The target was the phage tail assembly chaperone protein (E, or 41 or 14) from Pseudomonadota.

Target sequence: MNNNDMPTIELDYPIIRGTGDKAKEIKEFTLRRPMGGDLRGQSLIDISMAKVDALAVVLPRISNPVIHEHEVKNMDAADLMDVGLTIASFFTKAKHQLQAETAAIPTV

Starting nanobody, numbered sequentially along its chain: QVQLQESGGGLVQAGGSLRLSCAASGSISNILYMGWYRQAPGKQREFVAISGILVDFYAGSVKGRFTISRDNAKNTVYLQMNSLEPEDTAVYYCNVKIFHKKYWGQGTQVTVSA

Structure prediction before any mutation:
């Protein structure tokens, strides 16, 4: 089984869709392994550093249920860090490029 | 199930150093990241440092004073805490993500006296 291919993000701060009595919570979602097309136009280091603009492009492409761009931009910083760290775990097969770029240490 | 064992906390004078350890055991397959949060009395839990596969992150308040490192053979994360200040006083919690689950330690007390 490919359990390592679809990690789960458990949100500390659920995404609310809709208003009033019809509001729904997204409490978690899974990520599939991104392919080159999913990463198009984005820096792998920006994704790994949990930069919101990069995650807002990639997350809608690989999440189930789909997490929309505006929802990523409103996501709690702790959840964004979890997302970025989790996506970066897929980059082990692209190790030569990313290993050379691990000097950056962003502040959350 | 996964168990986390934290150690290395204690009482230290300002300017001193401590090294925290957190060892993960049990059903360990693929650790995606390991790190530390802390909670002072009456405050919310706050991020300290996290070591991912490719990058490490530090809170601004500890950058340059704290160093995170991992021993992947032992499934253990370390936090070297130098130049400690009274405001670093808190319970420090180990945080580990394995595949789709986050695990938290029970916490270890760090107390920095003036």
């Amino acid at each position: 089984m490919n359990n390592n291919d679809m990690p789960t993000i458990e949100l500390d701060y659920p995404i609310i869709r809709g208003t009033g009595d019809k509001a729904k919570e997204i409490k978690e979602f899974t990520l599939r392994r991104p392919m080159g097309g999913d990463l198009r136009g984005q820096s792998l280091i920006d994704i790994s550093m949990a930069k919101v603009d990069a995650l807002a492009v990639v997350l809608p492409r690989i999440s189930n249920p789909v997490i929309h761009e505006h929802e990523v931009k409103n996501m709690d910083a702790a959840d964004l860090m979890d997302v970025g760290l989790t996506i970066a775990s897929f980059f082990t097969k692209a190790k030569h490029q990313l290993q050379a770029e691990t000097a950056a240490i962003p502040t959350v | 199930q996964v168990q986390l064992q934290e150690s290395g906390g204690g009482l230290v004078q300002a300017g001193g150093s401590l090294r925290l350890s957190c060892a993960a055991s049990g059903s360990i397959s693929n650790i995606l990241y390991m790190g530390w949060y802390r909670q002072a009395p009456g405050k919310q839990r706050e991020f300290v440092a996290i070591s991912g596969i490719l990058v490490d992150f530090y809170a601004g308040s500890v950058k340059g004073r704290f160093t995170i490192s991992r021993d992947n053979a032992k499934n253990t994360v370390y936090l070297q805490m130098n130049s400690l200040e009274p405001e670093d006083t808190a319970v420090y919690y180990c945080n580990v993500k394995i595949f789709h689950k986050k695990y938290w330690g029970q916490g270890t007390q760090v107390t920095v006296s003036a």

All structures and effects on binding described here were predicted by computation, not measured.

The first trial changed phenylalanine 99 to tyrosine in the binder's CDR3, where the phenylalanine lay against target Asn3. Placed in the starting design, the replacement left predicted binding about where it was, and it was not kept. In a shifted pose, Tyr99 met target Asn4 and Pro7 and made a backbone hydrogen bond with Thr8, while binder His100 lost hold of Pro7 and Thr8. Gains and losses may have cancelled.

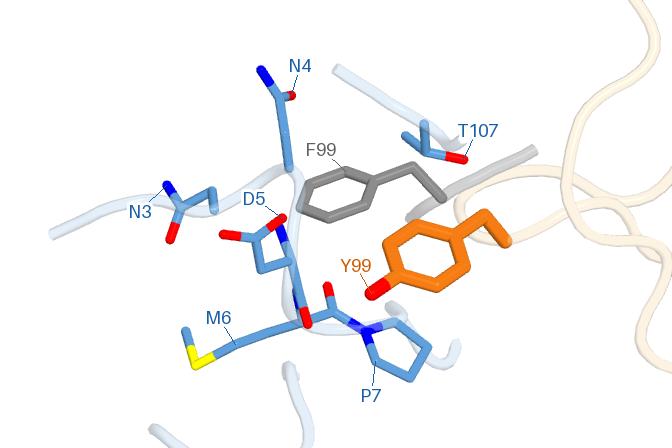
Phenylalanine 99 to tyrosine near target Asn3, Asn4 and Pro7, with the old side chain gray, the new one orange and target residues blue. Throughout, dashed lines are the polar contacts of just the one model drawn; only those that persist from model to model count as bonds in the text.

Trial 2 changed tyrosine 33 to arginine in CDR1. The tyrosine hydrogen-bonded to target Asp82 and rested on Asp82 and Leu85, both in a helix. Where this replacement was made, predicted affinity fell sharply, and the model found no reliable pose. Arginine could in principle pair with aspartate, but it probably lacked the broad ring surface needed to cover Leu85.

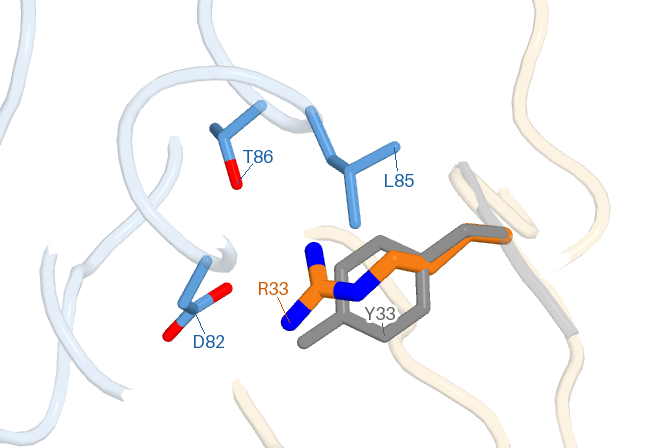
Tyrosine 33 to arginine, laid onto the earlier pose beside target Asp82, Leu85 and Thr86.

Trial 3 combined tyrosine 33 to isoleucine with aspartate 56 to serine, at a CDR2 position with no steady target contact. The predicted effect, judged against the running best, was a reduction in binding, and the binder could not be placed with confidence. Isoleucine cannot hydrogen-bond to target Asp82 as tyrosine did, a plausible cause, although the two replacements were not separated.

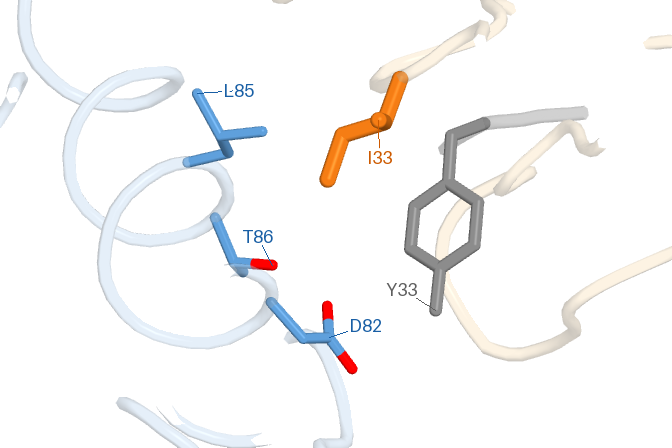
Tyrosine 33 to isoleucine beside target Asp82, Leu85 and Thr86.

Trial 4 changed tyrosine 33 to tryptophan, again at the contact with target Asp82 and Leu85. The replacement was predicted to improve binding and entered the running best. Trp33 kept the hydrogen bond and both packing partners, the pose moved, and binder Lys102 gained a hydrogen bond to the backbone of target Glu10. The larger ring probably covered the helix better while still offering a donor to Asp82.

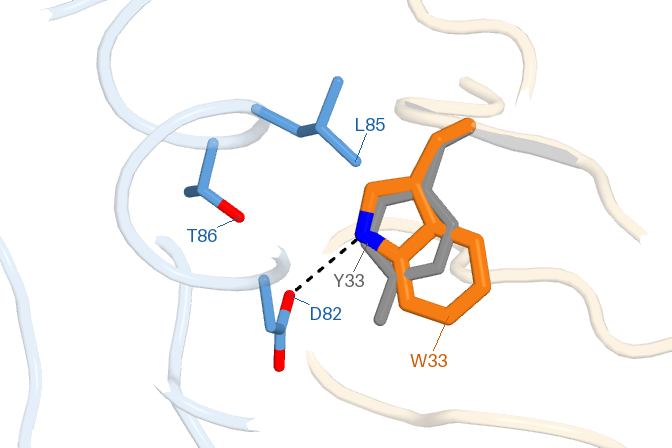
Tyrosine 33 to tryptophan beside target Asp82 and Leu85, with the old binder laid onto the new pose.

Trial 5 changed phenylalanine 99 to leucine. The phenylalanine now lay along target Asp5, Met6 and Pro7. As a result of the replacement, much predicted affinity was gained, and Leu99 was carried forward. With another shift in pose, it touched Asp5 and Pro7 and formed a backbone hydrogen bond with Thr8, while binder His100 left Pro7. Tyrosine had made that bond without benefit, so the fit of a smaller, nonaromatic side chain may have mattered too.

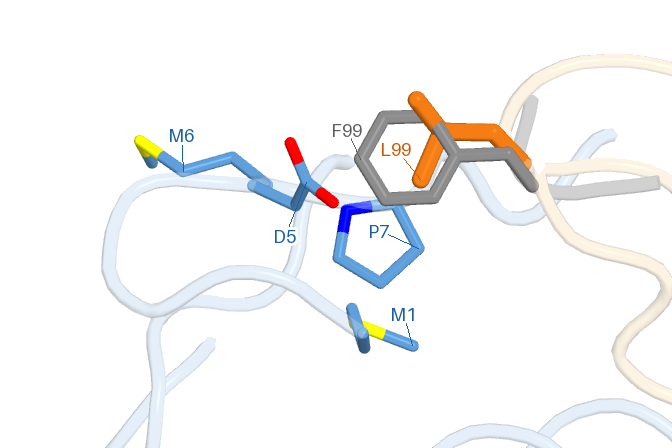
Phenylalanine 99 to leucine beside target Asp5, Met6 and Pro7.

Trial 6 concerned histidine 100 to methionine in CDR3, where the histidine lay on target Thr8 and hydrogen-bonded to it. The replacement hurt predicted binding. Met100 only grazed target Met6, Thr8 and Glu10, suggesting that this exposed strand favored a well-placed polar partner over a flexible, nonpolar chain.

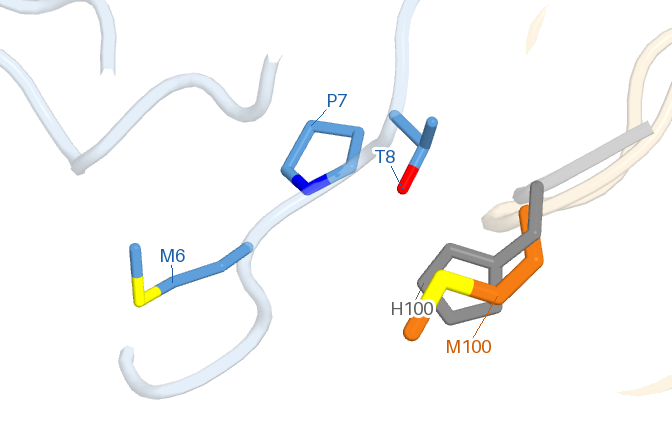
Histidine 100 to methionine beside target Met6, Pro7 and Thr8.

Trial 7 paired leucine 54 to aspartate in CDR2 with histidine 100 to tyrosine. The leucine touched target Phe91, and the histidine held target Thr8. Placed in the running best, the pair shifted predicted binding very unfavorably. Asp54 merely brushed target Thr92, Tyr100 made only glancing contacts, and binder Val55 lost target Ser48. A charge in place of a hydrophobic contact and the missing bond to Thr8 could each have contributed.

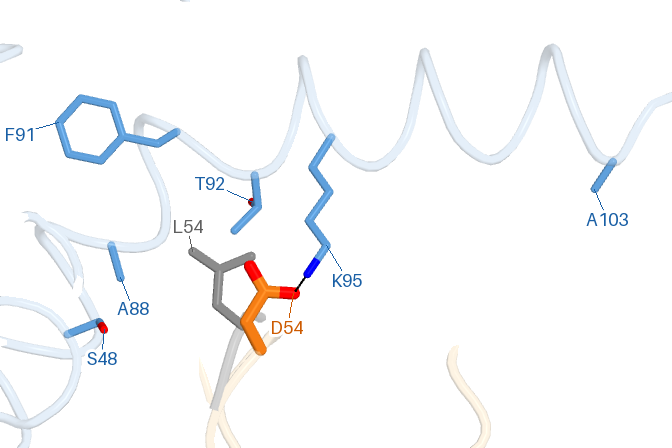
Leucine 54 to aspartate among target Ser48, Ala88, Phe91 and Thr92.

Trial 8 changed leucine 54 to proline, again at the contact with target Phe91. With this replacement, predicted affinity slipped. The pose moved and Pro54 settled on target Ser48. Binder Lys97 gained a hydrogen bond to target Thr86, but binder Ile53 and Val55 lost target Ser89 and Ser48, respectively. Proline probably lacked the reach for Phe91 and may have reshaped the loop.

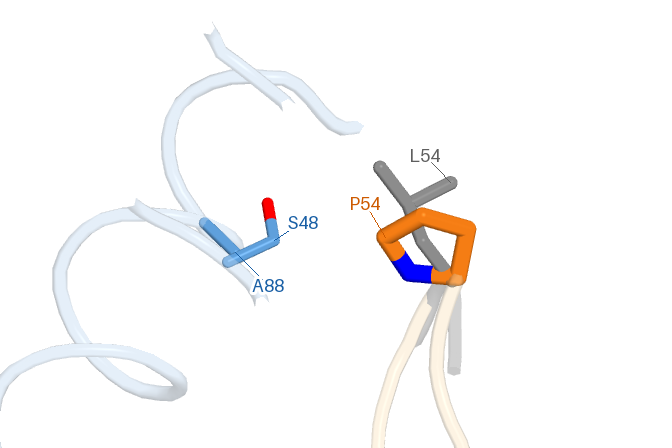
Leucine 54 to proline near target Ser48 and Ala88, with the old binder laid onto the new pose.

Trial 9 combined tryptophan 33 to histidine with isoleucine 50 to phenylalanine in CDR2. Both old residues rested on target Leu85, and the tryptophan also held Asp82. The effect on modelled binding was a reduction. His33 kept the hydrogen bond and Leu85 but no longer packed against Asp82, while Phe50 touched target Met81 and Leu85. Binder Leu54 and Val55 lost contacts, and Lys101 lost its salt bridge to target Glu10. Redistributing bulk over the helix may have disturbed the wider fit.

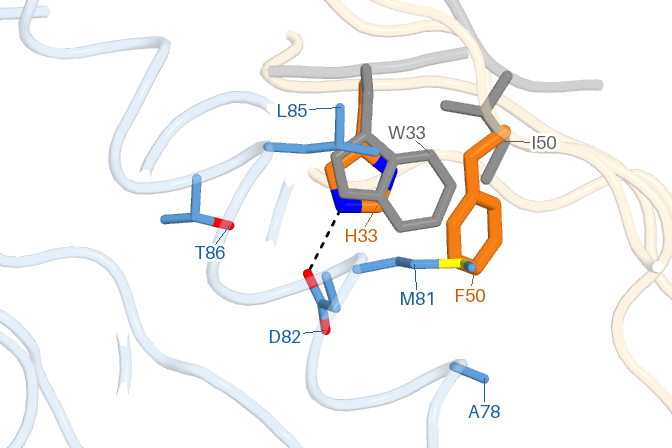
Tryptophan 33 to histidine and isoleucine 50 to phenylalanine beside target Met81, Asp82 and Leu85.

Trial 10 changed leucine 99 to alanine. The leucine touched target Asp5 and Pro7 and bonded to Thr8 through its backbone. The replacement was predicted to impair binding. Ala99 scarcely reached Pro7 and the backbone bond disappeared, and new contacts from binder Lys97 and His100 did not compensate. Some nonpolar bulk seemed necessary to seat this part of the loop.

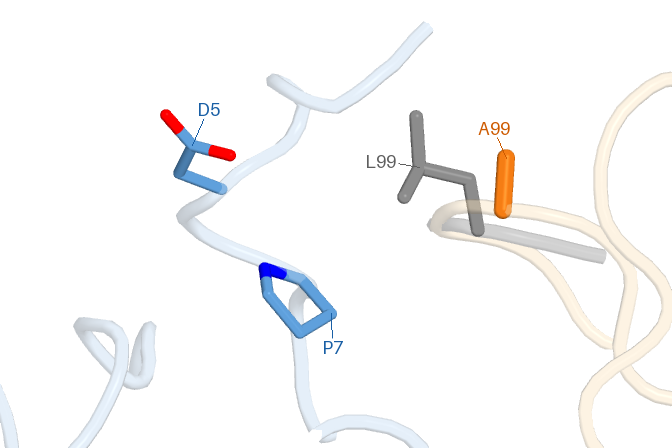
Leucine 99 to alanine beside target Asp5 and Pro7.

Trial 11 changed leucine 32 to asparagine in CDR1, where the leucine touched target Met1. As a result, much predicted affinity was lost, and no dependable pose emerged. The two side chains are similar in size, so the likely difficulty was a polar amide in a nonpolar setting.

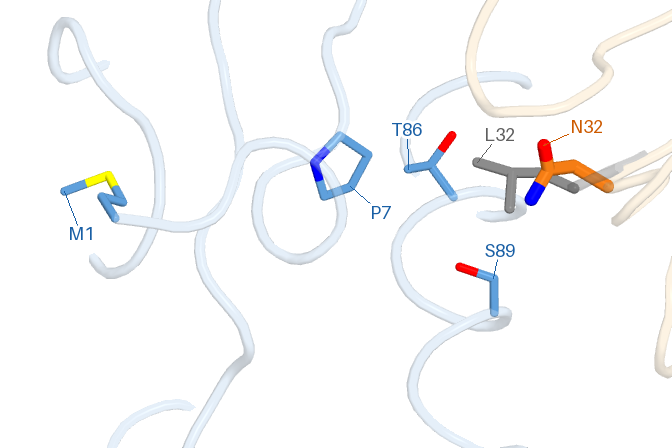
Leucine 32 to asparagine near target Met1, Pro7, Thr86 and Ser89.

Trial 12 concerned leucine 32 to isoleucine together with isoleucine 53 to leucine in CDR2. The former position touched target Met1, the latter Ser89 and Thr92. The pair helped predicted binding, and both joined the running best. Ile32 kept Met1 and added target Thr86, which binder Lys97 now also touched, while Leu53 retained only Ser89. Altered branching may have tightened the fit against the helix, though neither replacement could be credited alone.

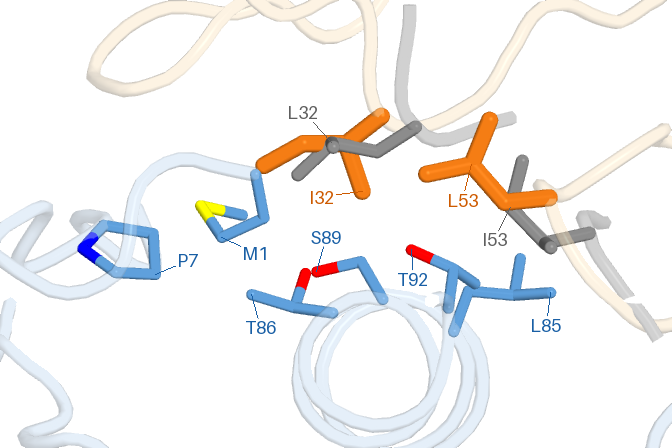
Leucine 32 to isoleucine and isoleucine 53 to leucine near target Met1, Thr86, Ser89 and Thr92.

Trial 13 paired lysine 97 to histidine with leucine 99 to phenylalanine in CDR3. The lysine formed a salt bridge with target Asp82, touched Thr86 and hydrogen-bonded to the Thr8 backbone, while the leucine held Asp5, Pro7 and Thr8. Placed in the running best, the pair weakened predicted binding greatly and left the pose uncertain. Phe99 reversed an earlier gain, and histidine, shorter and mostly uncharged, probably could not link the target's helix and strand as lysine had.

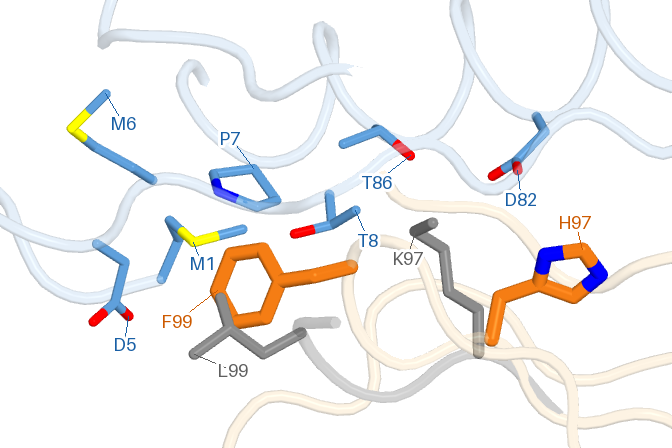
Lysine 97 to histidine and leucine 99 to phenylalanine, laid onto the earlier pose near target Pro7, Thr8, Asp82 and Thr86.

Trial 14 changed isoleucine 32 to proline, at the contact with target Met1 and Thr86. Where this replacement was made, predicted affinity dropped steeply. In a shifted pose, Pro32 touched target Ser89 instead, binder Ile50 lost Leu85, and binder Lys97 stopped packing on Asp82 and Thr86. Being nonpolar was apparently not enough, perhaps because proline constrained the backbone beside Trp33.

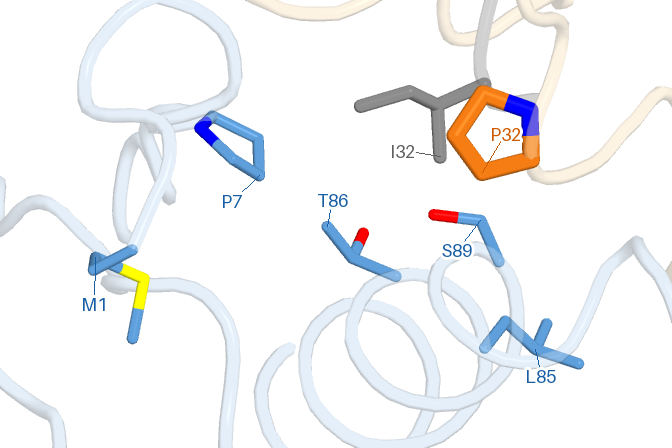
Isoleucine 32 to proline near target Met1, Thr86 and Ser89.

Trial 15 combined leucine 53 to tyrosine with lysine 102 to glutamate in CDR3. The leucine touched target Ser89, and the lysine hydrogen-bonded with Glu10 and formed a salt bridge with Asp12. The predicted effect was a large reduction in binding. The pose moved and Tyr53 still touched Ser89, but Glu102 lost the lysine's contacts and lay near the like charge of target Asp82. Repulsion was the likelier cause, though the tyrosine was not tested alone.

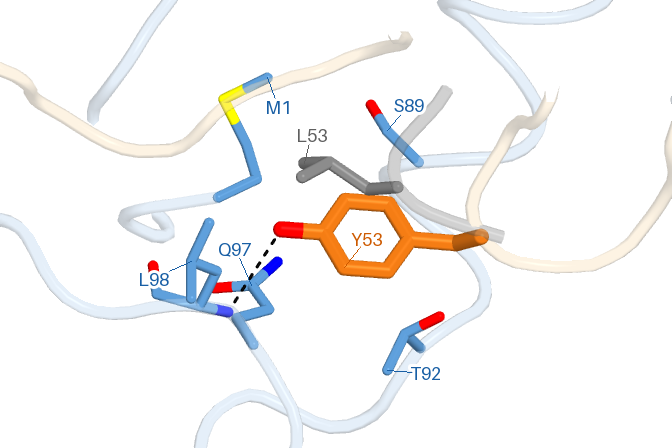
Leucine 53 to tyrosine near target Ser89, Thr92 and Gln97.

Trial 16 paired asparagine 30 to phenylalanine in CDR1 with isoleucine 98 to threonine in CDR3. The asparagine hydrogen-bonded to target Asp5, and the isoleucine had no steady contact. The pair was predicted to improve binding and was kept. Phe30 lay against target Met1 and Gln97, while Thr98 made no lasting contact. Binder Leu99 also reached Met1, and Lys102 gained a salt bridge to target Asp82. Nonpolar packing around Met1 may have outweighed the lost hydrogen bond, but an indirect effect of Thr98 remained possible.

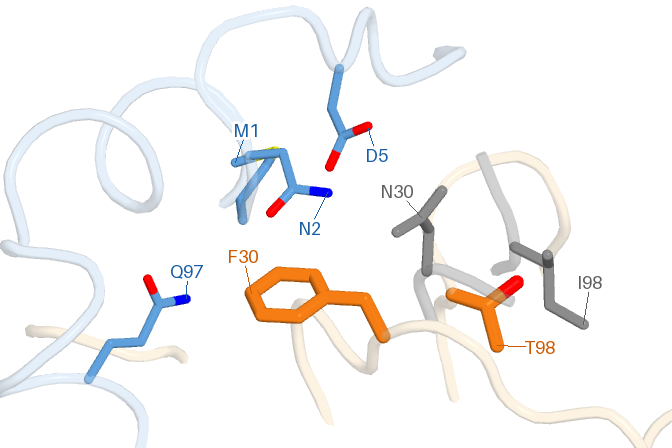
Asparagine 30 to phenylalanine and isoleucine 98 to threonine, with target Met1, Asp5 and Gln97.

This design was the overall best, with a confidently modelled interface and far better predicted binding than the start. It carried Phe30, Ile32, Trp33, Leu53, Thr98 and Leu99.

Final sequence: QVQLQESGGGLVQAGGSLRLSCAASGSISFIIWMGWYRQAPGKQREFVAISGLLVDFYAGSVKGRFTISRDNAKNTVYLQMNSLEPEDTAVYYCNVKTLHKKYWGQGTQVTVSA

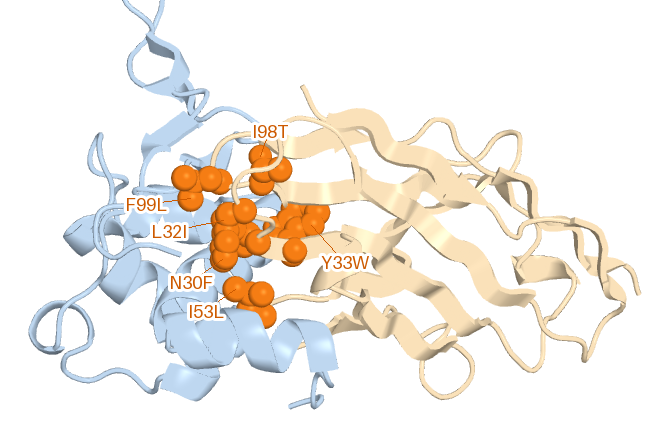
The whole final complex, with the target pale blue, the binder pale orange and side chains that differ from the start as orange spheres.

The predictions favored a binder that held both the target's helix around Asp82 and its N-terminal strand. On the helix, they favored a large aromatic hydrogen-bond donor at binder position 33, best of all tryptophan, flanked by a branched nonpolar residue at 32. Binder Phe47, Ile50, Leu53, Leu54, Val55 and Phe57 formed a nonpolar surface over target Met49, Met81, Leu85, Ser89 and Phe91. Along the N-terminal segment, the preferred design had phenylalanine at 30 against target Met1, a medium-sized aliphatic residue at 99 against Pro7, and histidine at 100 bonded to Thr8. Binder lysines 97, 101 and 102 complemented the target's acidic Asp82, Glu10 and Asp12.

The predictions disfavored arginine at 33, asparagine at 32, proline at 32 or 54, alanine at 99 and methionine at 100. Designs that removed the positive charge at 97, or put an acid at 54 or 102, also fared much worse, though each of those replacements was tried only alongside another.